# Tuning an antibody Fv against an HPr family phosphocarrier protein

This site asks a binder to handle hydrophobic packing and charge together. On the target, an HPr family phosphocarrier protein from a Lachnospiraceae bacterium, nonpolar and aromatic side chains lie among lysines and amides, which are costly to take out of water without a new partner.

Target sequence: MTDIPVLLNDKDQIEKFVQINSSLECQVDVSDGRISINGKSIIGLLSLSLFDPLHVSLIGENINVSKVVSAYKKYNLIA

Starting Fv: VH: EVQLLESGGGLVQPGGSLRLSCAASGLTISKESMTWVRQAPGKGLEWVSGINSRSGDIYYADSVKGRFTISRDNSKNTLYLQMNSLRAEDTAVYYCAKLDITLPVFSYWGQGTLVTVSS VL: DIQMTQSPSSLSASVGDRVTITCRSSQGILLFLAWYQQKPEKAPQSLIYAVSNRASGVPSRFSGSGSGTDFTLTISNLQPEDFATYYCQQGFDDTDTFGGGTKVEIK

Here is the predicted structure of the unmutated complex.
């Protein structure tokens, strides 16, 4: 099970995060520790508590997790 | 208005060293993802090195790793590329560029400075 | 490194033509594909980002498409100012690799 820590402080980061996730074929679950939502849904993300790091899980087969983490890091989304 | 101005290019012998500068105005170097891209005469673009805006992480192309060093001086708002152990294949116009990480794309480029490595 | 293979390396076209340039990556790059235009003696300028989004001021005759490893830049109704060299670039990993370029020349 993957658990990628992500911190989304502004609208640009939220939009980039959804953009990256929406291009992935796998399921993306995002949790604030209380609930989990679809990480491809901007509306779902707005229901989370965004001032603390979020927990991202990539679910599926043949996922290159390290490349997704690299993309998040390059674009300033890693907590 | 954003401007990037490269300097420090010139003629140098193989094995020599050269330091390129990229002076910025209209943006703060320490807050931006900055990049060096080169272009050999008559050839295509080649990414050389970058520095990430938040983490400060530094990356190099395999062709220059161990020989080139990217750095910045925040008080002078200037990006540098220290080039050591220069080879003929390093001959190129060197551009500095800003990576706009929100798009993403290299949104601002300097005019370039020519480095010629020749005997 | 992720290799970016661009084709054709050059093409000749007339004003008003529709031209297509392709770019293929050696592995998946998601949506991290950009296109640049470069005129002689000038720095490159951004054209398309995130596969299909036009940069500010770019005319609607420029369009991008593709996904995964296969990407296309299309210029419809080619204009005199469009004769230039075009580069694709991947931004997925830590290396921002460029394609070899496509020179679009007037016929």
């Amino acid at each position: 099970m993957t658990d990628i820590p992500v911190l989304l402080n502004d609208k640009d980061q939220i939009e980039k995060f959804v953009q990256i996730n929406s291009s992935l074929e796998c399921q993306v679950d995002v949790s604030d520790g209380r609930i989990s939502i679809n990480g491809k849904s901007i509306i779902g993300l707005l229901s989370l508590s965004l001032f603390d790091p979020l927990h991202v899980s990539l679910i599926g087969e043949n996922i290159n997790v390290s490349k997704v983490v690299s993309a998040y890091k390059k674009y300033n989304l890693i907590a | 208005e954003v401007q990037l101005l490269e300097s420090g290019g010139g003629l140098v012998q193989p094995g020599g060293s050269l330091r390129l500068s990229c002076a910025a105005s209209g943006l703060t170097i320490s807050k931006e993802s900055m990049t060096w891209v080169r272009q050999a005469p008559g050839k295509g673009l080649e990414w050389v090195s970058g520095i990430n805006s938040r983490s400060g992480d530094i990356y190099y192309a395999d062709s220059v790793k161990g020989r080139f060093t990217i750095s910045r001086d925040n008080s002078k708002n200037t990006l540098y590329l220290q080039m050591n152990s220069l080879r003929a294949e390093d001959t190129a116009v060197y551009y500095c560029a800003k990576l706009d990480i929100t798009l993403p794309v290299f949104s601002y480029w300097g005019q370039g400075t020519l480095v010629t490595v020749s005997s | 490194d992720i290799q970016m293979t661009q084709s054709p390396s050059s093409l000749s076209a007339s004003v008003g033509d529709r031209v297509t340039i392709t770019c293929r990556s050696s592995q998946g790059i998601l949506l991290f594909l950009a296109w640049y235009q470069q005129k002689p003696e000038k720095a490159p300028q951004s054209l398309i980002y995130a596969v299909s989004n036009r940069a500010s001021g770019v005319p609607s005759r420029f369009s991008g498409s593709g996904s995964g490893t296969d990407f296309t830049l299309t210029i419809s109704n080619l204009q005199p100012e469009d004769f230039a060299t075009y580069y694709c670039q991947q931004g997925f990993d830590d290396t921002d690799t460029f394609g070899g370029g496509t020179k679009v020349e007037i016929k």

All structures and effects here come from computation on modelled interfaces, with nothing measured experimentally. Binder residues are marked VH or VL, and unmarked residues belong to the target. Numbering is sequential along each chain.

## Design 1: VL Asp96Ala

VL Asp96 in CDR-L3 forms a salt bridge with target Lys74. Replacing it with alanine is predicted to diminish binding. The variant has no reliably modelled binding mode, but losing the lysine's charge partner is a plausible cause. The starting Fv remains the best design so far.

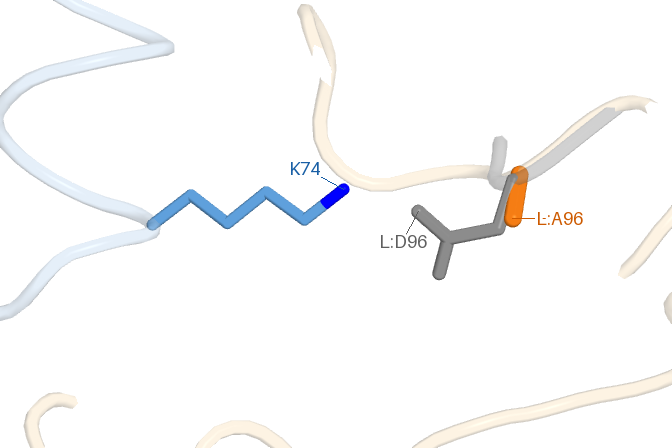
VL Asp96Ala near target Lys74, with the variant overlaid on the earlier pose, the old side chain gray, the new one orange and the target blue. Each close-up shows one of several predicted models, with close polar atoms joined by dashes; the text follows the consensus of the predictions, so the two can differ.

## Design 2: VH Leu103Glu

In CDR-H3, VH Leu103 hydrogen-bonds through its backbone to target Lys16. With glutamate, predicted binding is essentially unchanged, and leucine stays. The backbone bond persists but no salt bridge appears, suggesting that an acid needs more than proximity to a lysine.

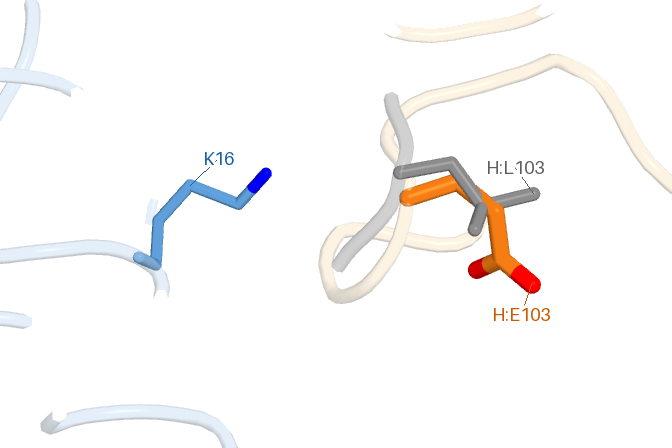
VH Leu103Glu beside target Lys16.

## Design 3: VL Ala50Ser

VL Ala50 in CDR-L2 has no consistent contact with the target. Serine leaves predicted binding about the same and is not kept. It only grazes Lys16 and Gln19, probably too lightly to matter.

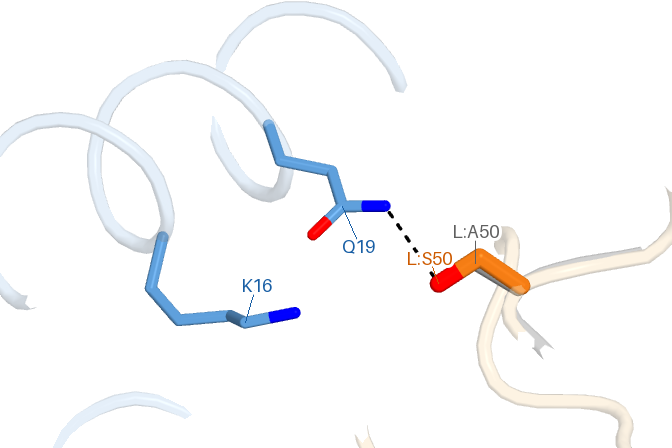
VL Ala50Ser with target Lys16 and Gln19.

## Design 4: VL Leu31Tyr

VL Leu31 in CDR-L1 rests against target Gln19. Tyrosine here is predicted to boost binding, making this the best design so far. It packs against both Gln19 and Ile20 and hydrogen-bonds to Gln19. The larger ring likely covers this stretch of helix better than leucine can.

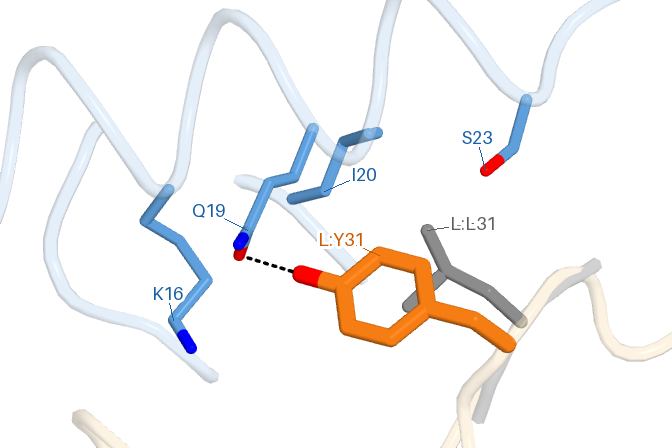
VL Leu31Tyr with target Lys16, Gln19, Ile20 and Ser23.

## Design 5: VH Pro104Glu

VH Pro104 in CDR-H3 lies against target Tyr75. With glutamate, predicted binding is much stronger, and the mutation is carried forward alongside VL Tyr31.

The glutamate retains the Tyr75 contact, lies along Lys16 and forms a salt bridge with it. That pairing probably explains the gain, since the same acid at VH position 103 makes no bridge and brings no benefit. Elsewhere, VL Phe32 picks up Ala71, while VL Tyr31 loses its hydrogen bond to Gln19.

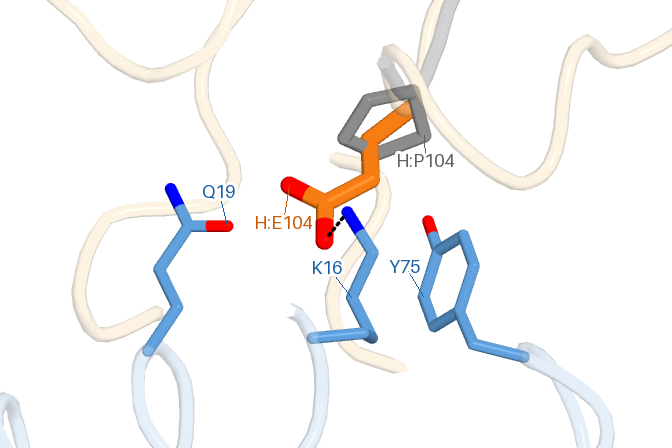
VH Pro104Glu with target Lys16, Gln19 and Tyr75.

## Design 6: VL Asp93Glu

In the best design so far, VL Asp93 in CDR-L3 forms a salt bridge with Lys67 and a hydrogen bond from its backbone to Lys74. Lengthening it to glutamate leaves predicted binding unchanged, so aspartate stays. Both interactions survive, suggesting that either acid fits. VL Gln27 gains a hydrogen bond to Lys67, and VL Phe32 loses contact with Ala71.

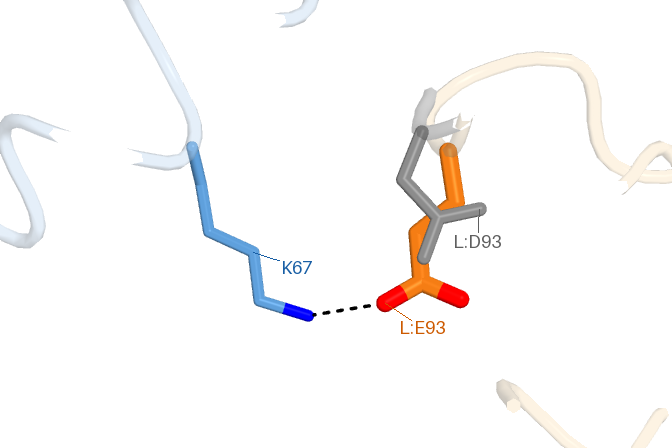
VL Asp93Glu beside target Lys67.

## Design 7: VL Gly28Glu

VL Gly28 in CDR-L1 makes no lasting target contact at this stage. Glutamate has little effect on predicted binding and is dropped. It finds no partner either, so extra negative charge alone seems to achieve little.

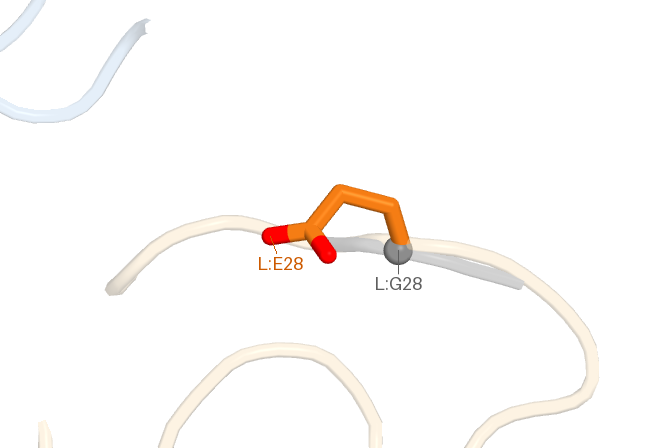
VL Gly28Glu, with no target residue near enough to draw.

## Design 8: VL Tyr31Leu and VL Asp96Ala

VL Tyr31 now covers Gln19, Ile20 and Ser23, while VL Asp96 pairs with Lys74. With both replaced, predicted binding is much weaker, and neither mutation is kept. The complex is too uncertain to assign new contacts. Designs 1 and 4 suggest that both mutations contribute, by reducing helix coverage and removing a salt bridge, though their shares are unknown.

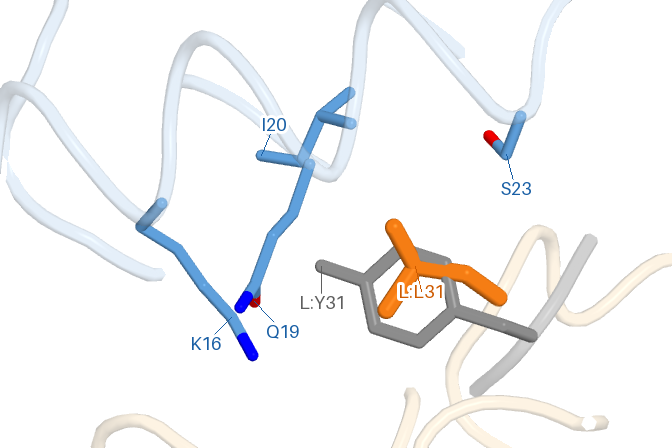
VL Tyr31Leu with target Lys16, Gln19, Ile20 and Ser23.

## Design 9: VL Phe92Gln and VL Asp94Gln

In CDR-L3, VL Phe92 sits against Lys67 and Ala71, and VL Asp94 only brushes Ser70 and Lys74. With glutamine at both positions, predicted binding is improved, and this becomes the best design so far.

VL Gln92 contacts Lys67 and hydrogen-bonds to its backbone, while VL Gln94 settles against Lys74. VH Arg54 gains a hydrogen bond to Gln13 and VL Leu30 reaches Lys67, although VL Asp93 loses its salt bridge. Long, neutral polar side chains may suit these lysines, but neither mutation is tested alone, so the credit belongs to the pair.

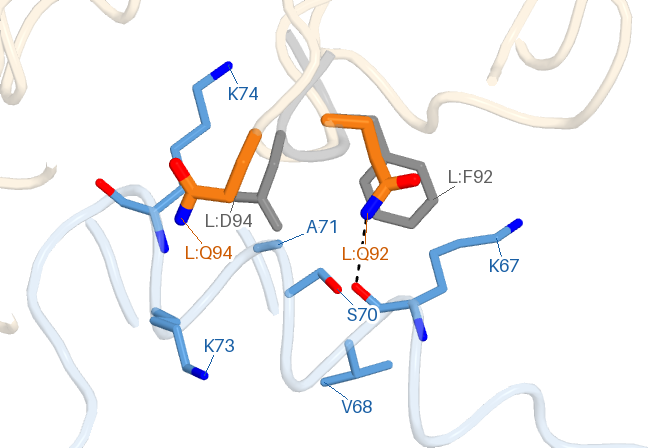
VL Phe92Gln and VL Asp94Gln with target residues including Lys67, Ser70, Ala71 and Lys74.

## Design 10: VL Gly91Val

The backbone of VL Gly91 in CDR-L3 hydrogen-bonds to Lys74 and Tyr75. Valine is predicted to diminish binding, so glycine stays.

Those bonds remain, and the backbone of VH Ile101 gains one to Lys16. However, VH Asn52 loses its bond to the backbone of Lys73, and VH Arg54 loses those to the backbones of Asn76 and Ile78. The added bulk may shift the target enough to loosen the hold of CDR-H2.

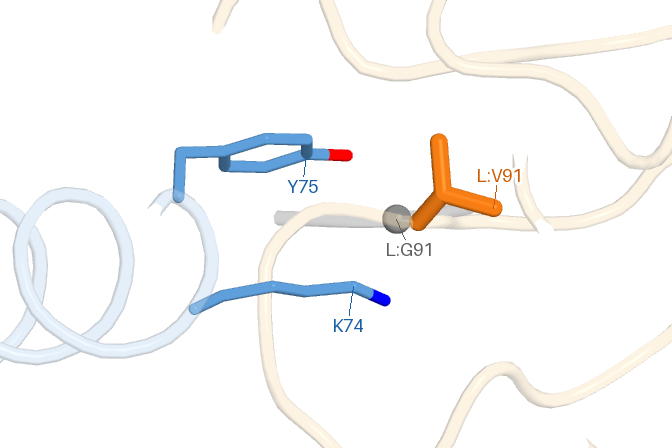
VL Gly91Val with target Lys74 and Tyr75.

## Design 11: VL Gln92Val

VL Gln92 lies against Lys67 and bonds to its backbone. With valine, predicted binding is about the same, and glutamine is retained. Valine keeps the packing without the hydrogen bond, while VL Gln27 gains a bond to Lys67 and VL Leu30 loses touch with it. The bond from VL Gln92 therefore looks dispensable, or at least replaceable.

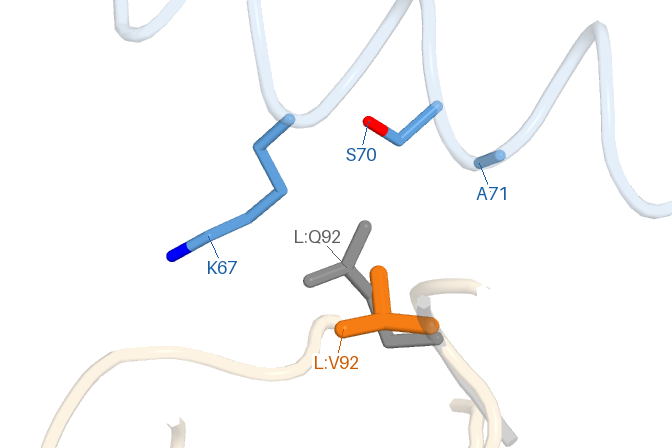
VL Gln92Val with target Lys67, Ser70 and Ala71.

## Design 12: VH Lys31Arg and VL Gln92Val

VH Lys31 in CDR-H1 has no regular target partner, whereas VL Gln92 engages Lys67. Predicted binding is unchanged by the pair, and neither is adopted. The contacts shift as in design 11, and the arginine also finds no partner, which probably explains why it adds nothing.

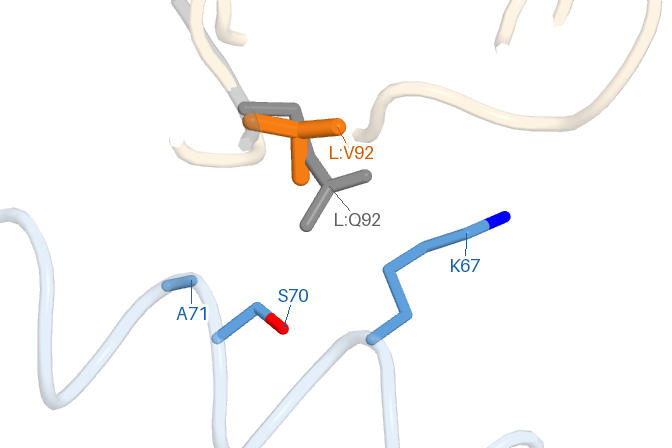
The VL Gln92Val mutation of this pair, with target Lys67, Ser70 and Ala71.

## Design 13: VH Ile101Leu

VH Ile101 in CDR-H3 nestles against Tyr75 and Asn76. Leucine makes no appreciable difference to predicted binding, so isoleucine remains. Leucine touches the same residues, although VL Leu30 loses its Lys67 contact. This spot appears to accept either branching pattern.

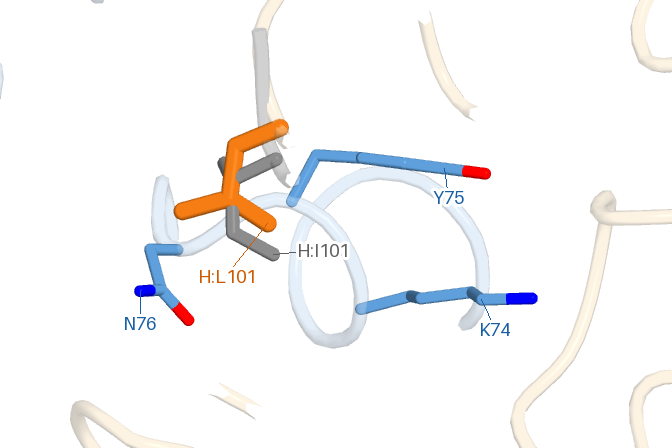
VH Ile101Leu with target Lys74, Tyr75 and Asn76.

## Design 14: VH Ser55Asn and VL Phe32Met

VH Ser55 in CDR-H2 makes no persistent contact, while VL Phe32 in CDR-L1 fits against Ile20, Ala71 and Tyr75. Predicted binding is reduced, and both mutations are discarded.

The asparagine only skims Lys73. Methionine keeps Ile20 and Tyr75 but misses Ala71, and VL Gln92 loses its bond to the Lys67 backbone. Trading a rigid ring for a flexible chain is a plausible cause, but the two mutations are not separated.

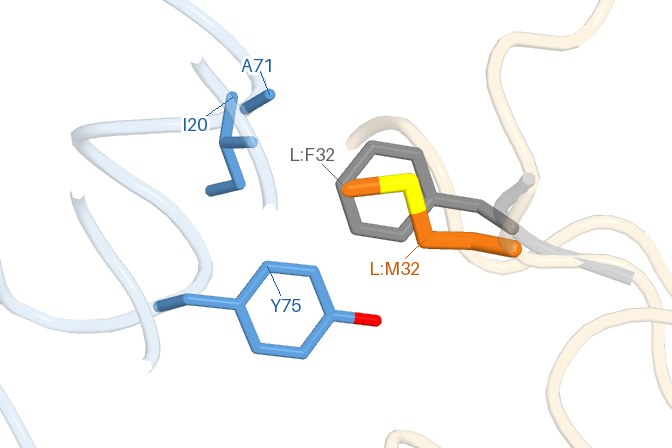
VL Phe32Met with target Ile20, Ala71 and Tyr75.

## Design 15: VL Tyr31Ser

VL Tyr31 spans Gln19, Ile20 and Ser23. Serine is predicted to diminish binding sharply and is not kept. It makes only glancing contact with Gln19 and Ser23. VH Arg54 also loses its bond to Gln13, while VH Thr102 gains contact with Asp12. Since both leucine and serine fall short of tyrosine, broad coverage probably matters more here than simply having a hydroxyl.

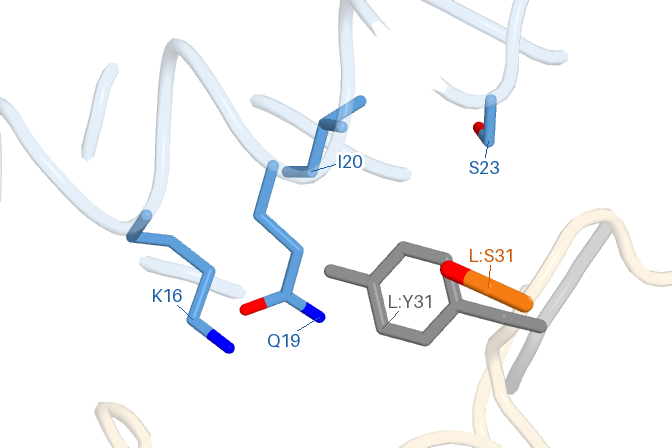
VL Tyr31Ser with target Lys16, Gln19, Ile20 and Ser23.

## The resulting Fv

The overall best is design 9, which carries VH Pro104Glu, VL Leu31Tyr, VL Phe92Gln and VL Asp94Gln. Its predicted binding is much stronger than that of the starting Fv, and its interface is modelled with confidence.

Final sequence: VH: EVQLLESGGGLVQPGGSLRLSCAASGLTISKESMTWVRQAPGKGLEWVSGINSRSGDIYYADSVKGRFTISRDNSKNTLYLQMNSLRAEDTAVYYCAKLDITLEVFSYWGQGTLVTVSS VL: DIQMTQSPSSLSASVGDRVTITCRSSQGILYFLAWYQQKPEKAPQSLIYAVSNRASGVPSRFSGSGSGTDFTLTISNLQPEDFATYYCQQGQDQTDTFGGGTKVEIK

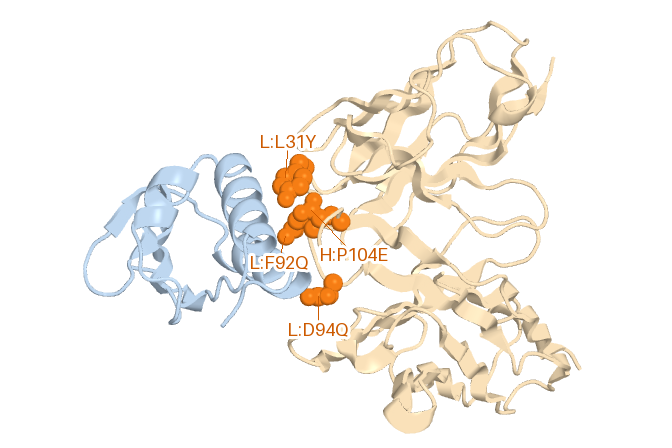
The whole final complex, with the target pale blue, the binder pale orange and side chains that differ from the start as orange spheres.

## What this target wants from a binder

The predictions favor acids that reach particular lysines: VH Glu104 for Lys16 and VL Asp96 for Lys74. They also favor a large aromatic side chain at VL position 31, across Gln19, Ile20 and Ser23, and probably another at VL position 32, against Ile20, Ala71 and Tyr75.

In CDR-L3, glycine is preferred to valine at VL position 91. The glutamine pair at VL positions 92 and 94 is favored, with valine serving about as well at the former. Isoleucine or leucine suits VH position 101. VH Asn52, VH Ser53 and VH Arg54 supply modelled hydrogen bonds around Asn76, and VH Asp57 pairs with Lys73, though no mutation tests them.

The predictions argue against shrinking VL Tyr31, removing the acid of VL Asp96 or adding bulk at VL Gly91, and they offer no reward for added charges that find no partner.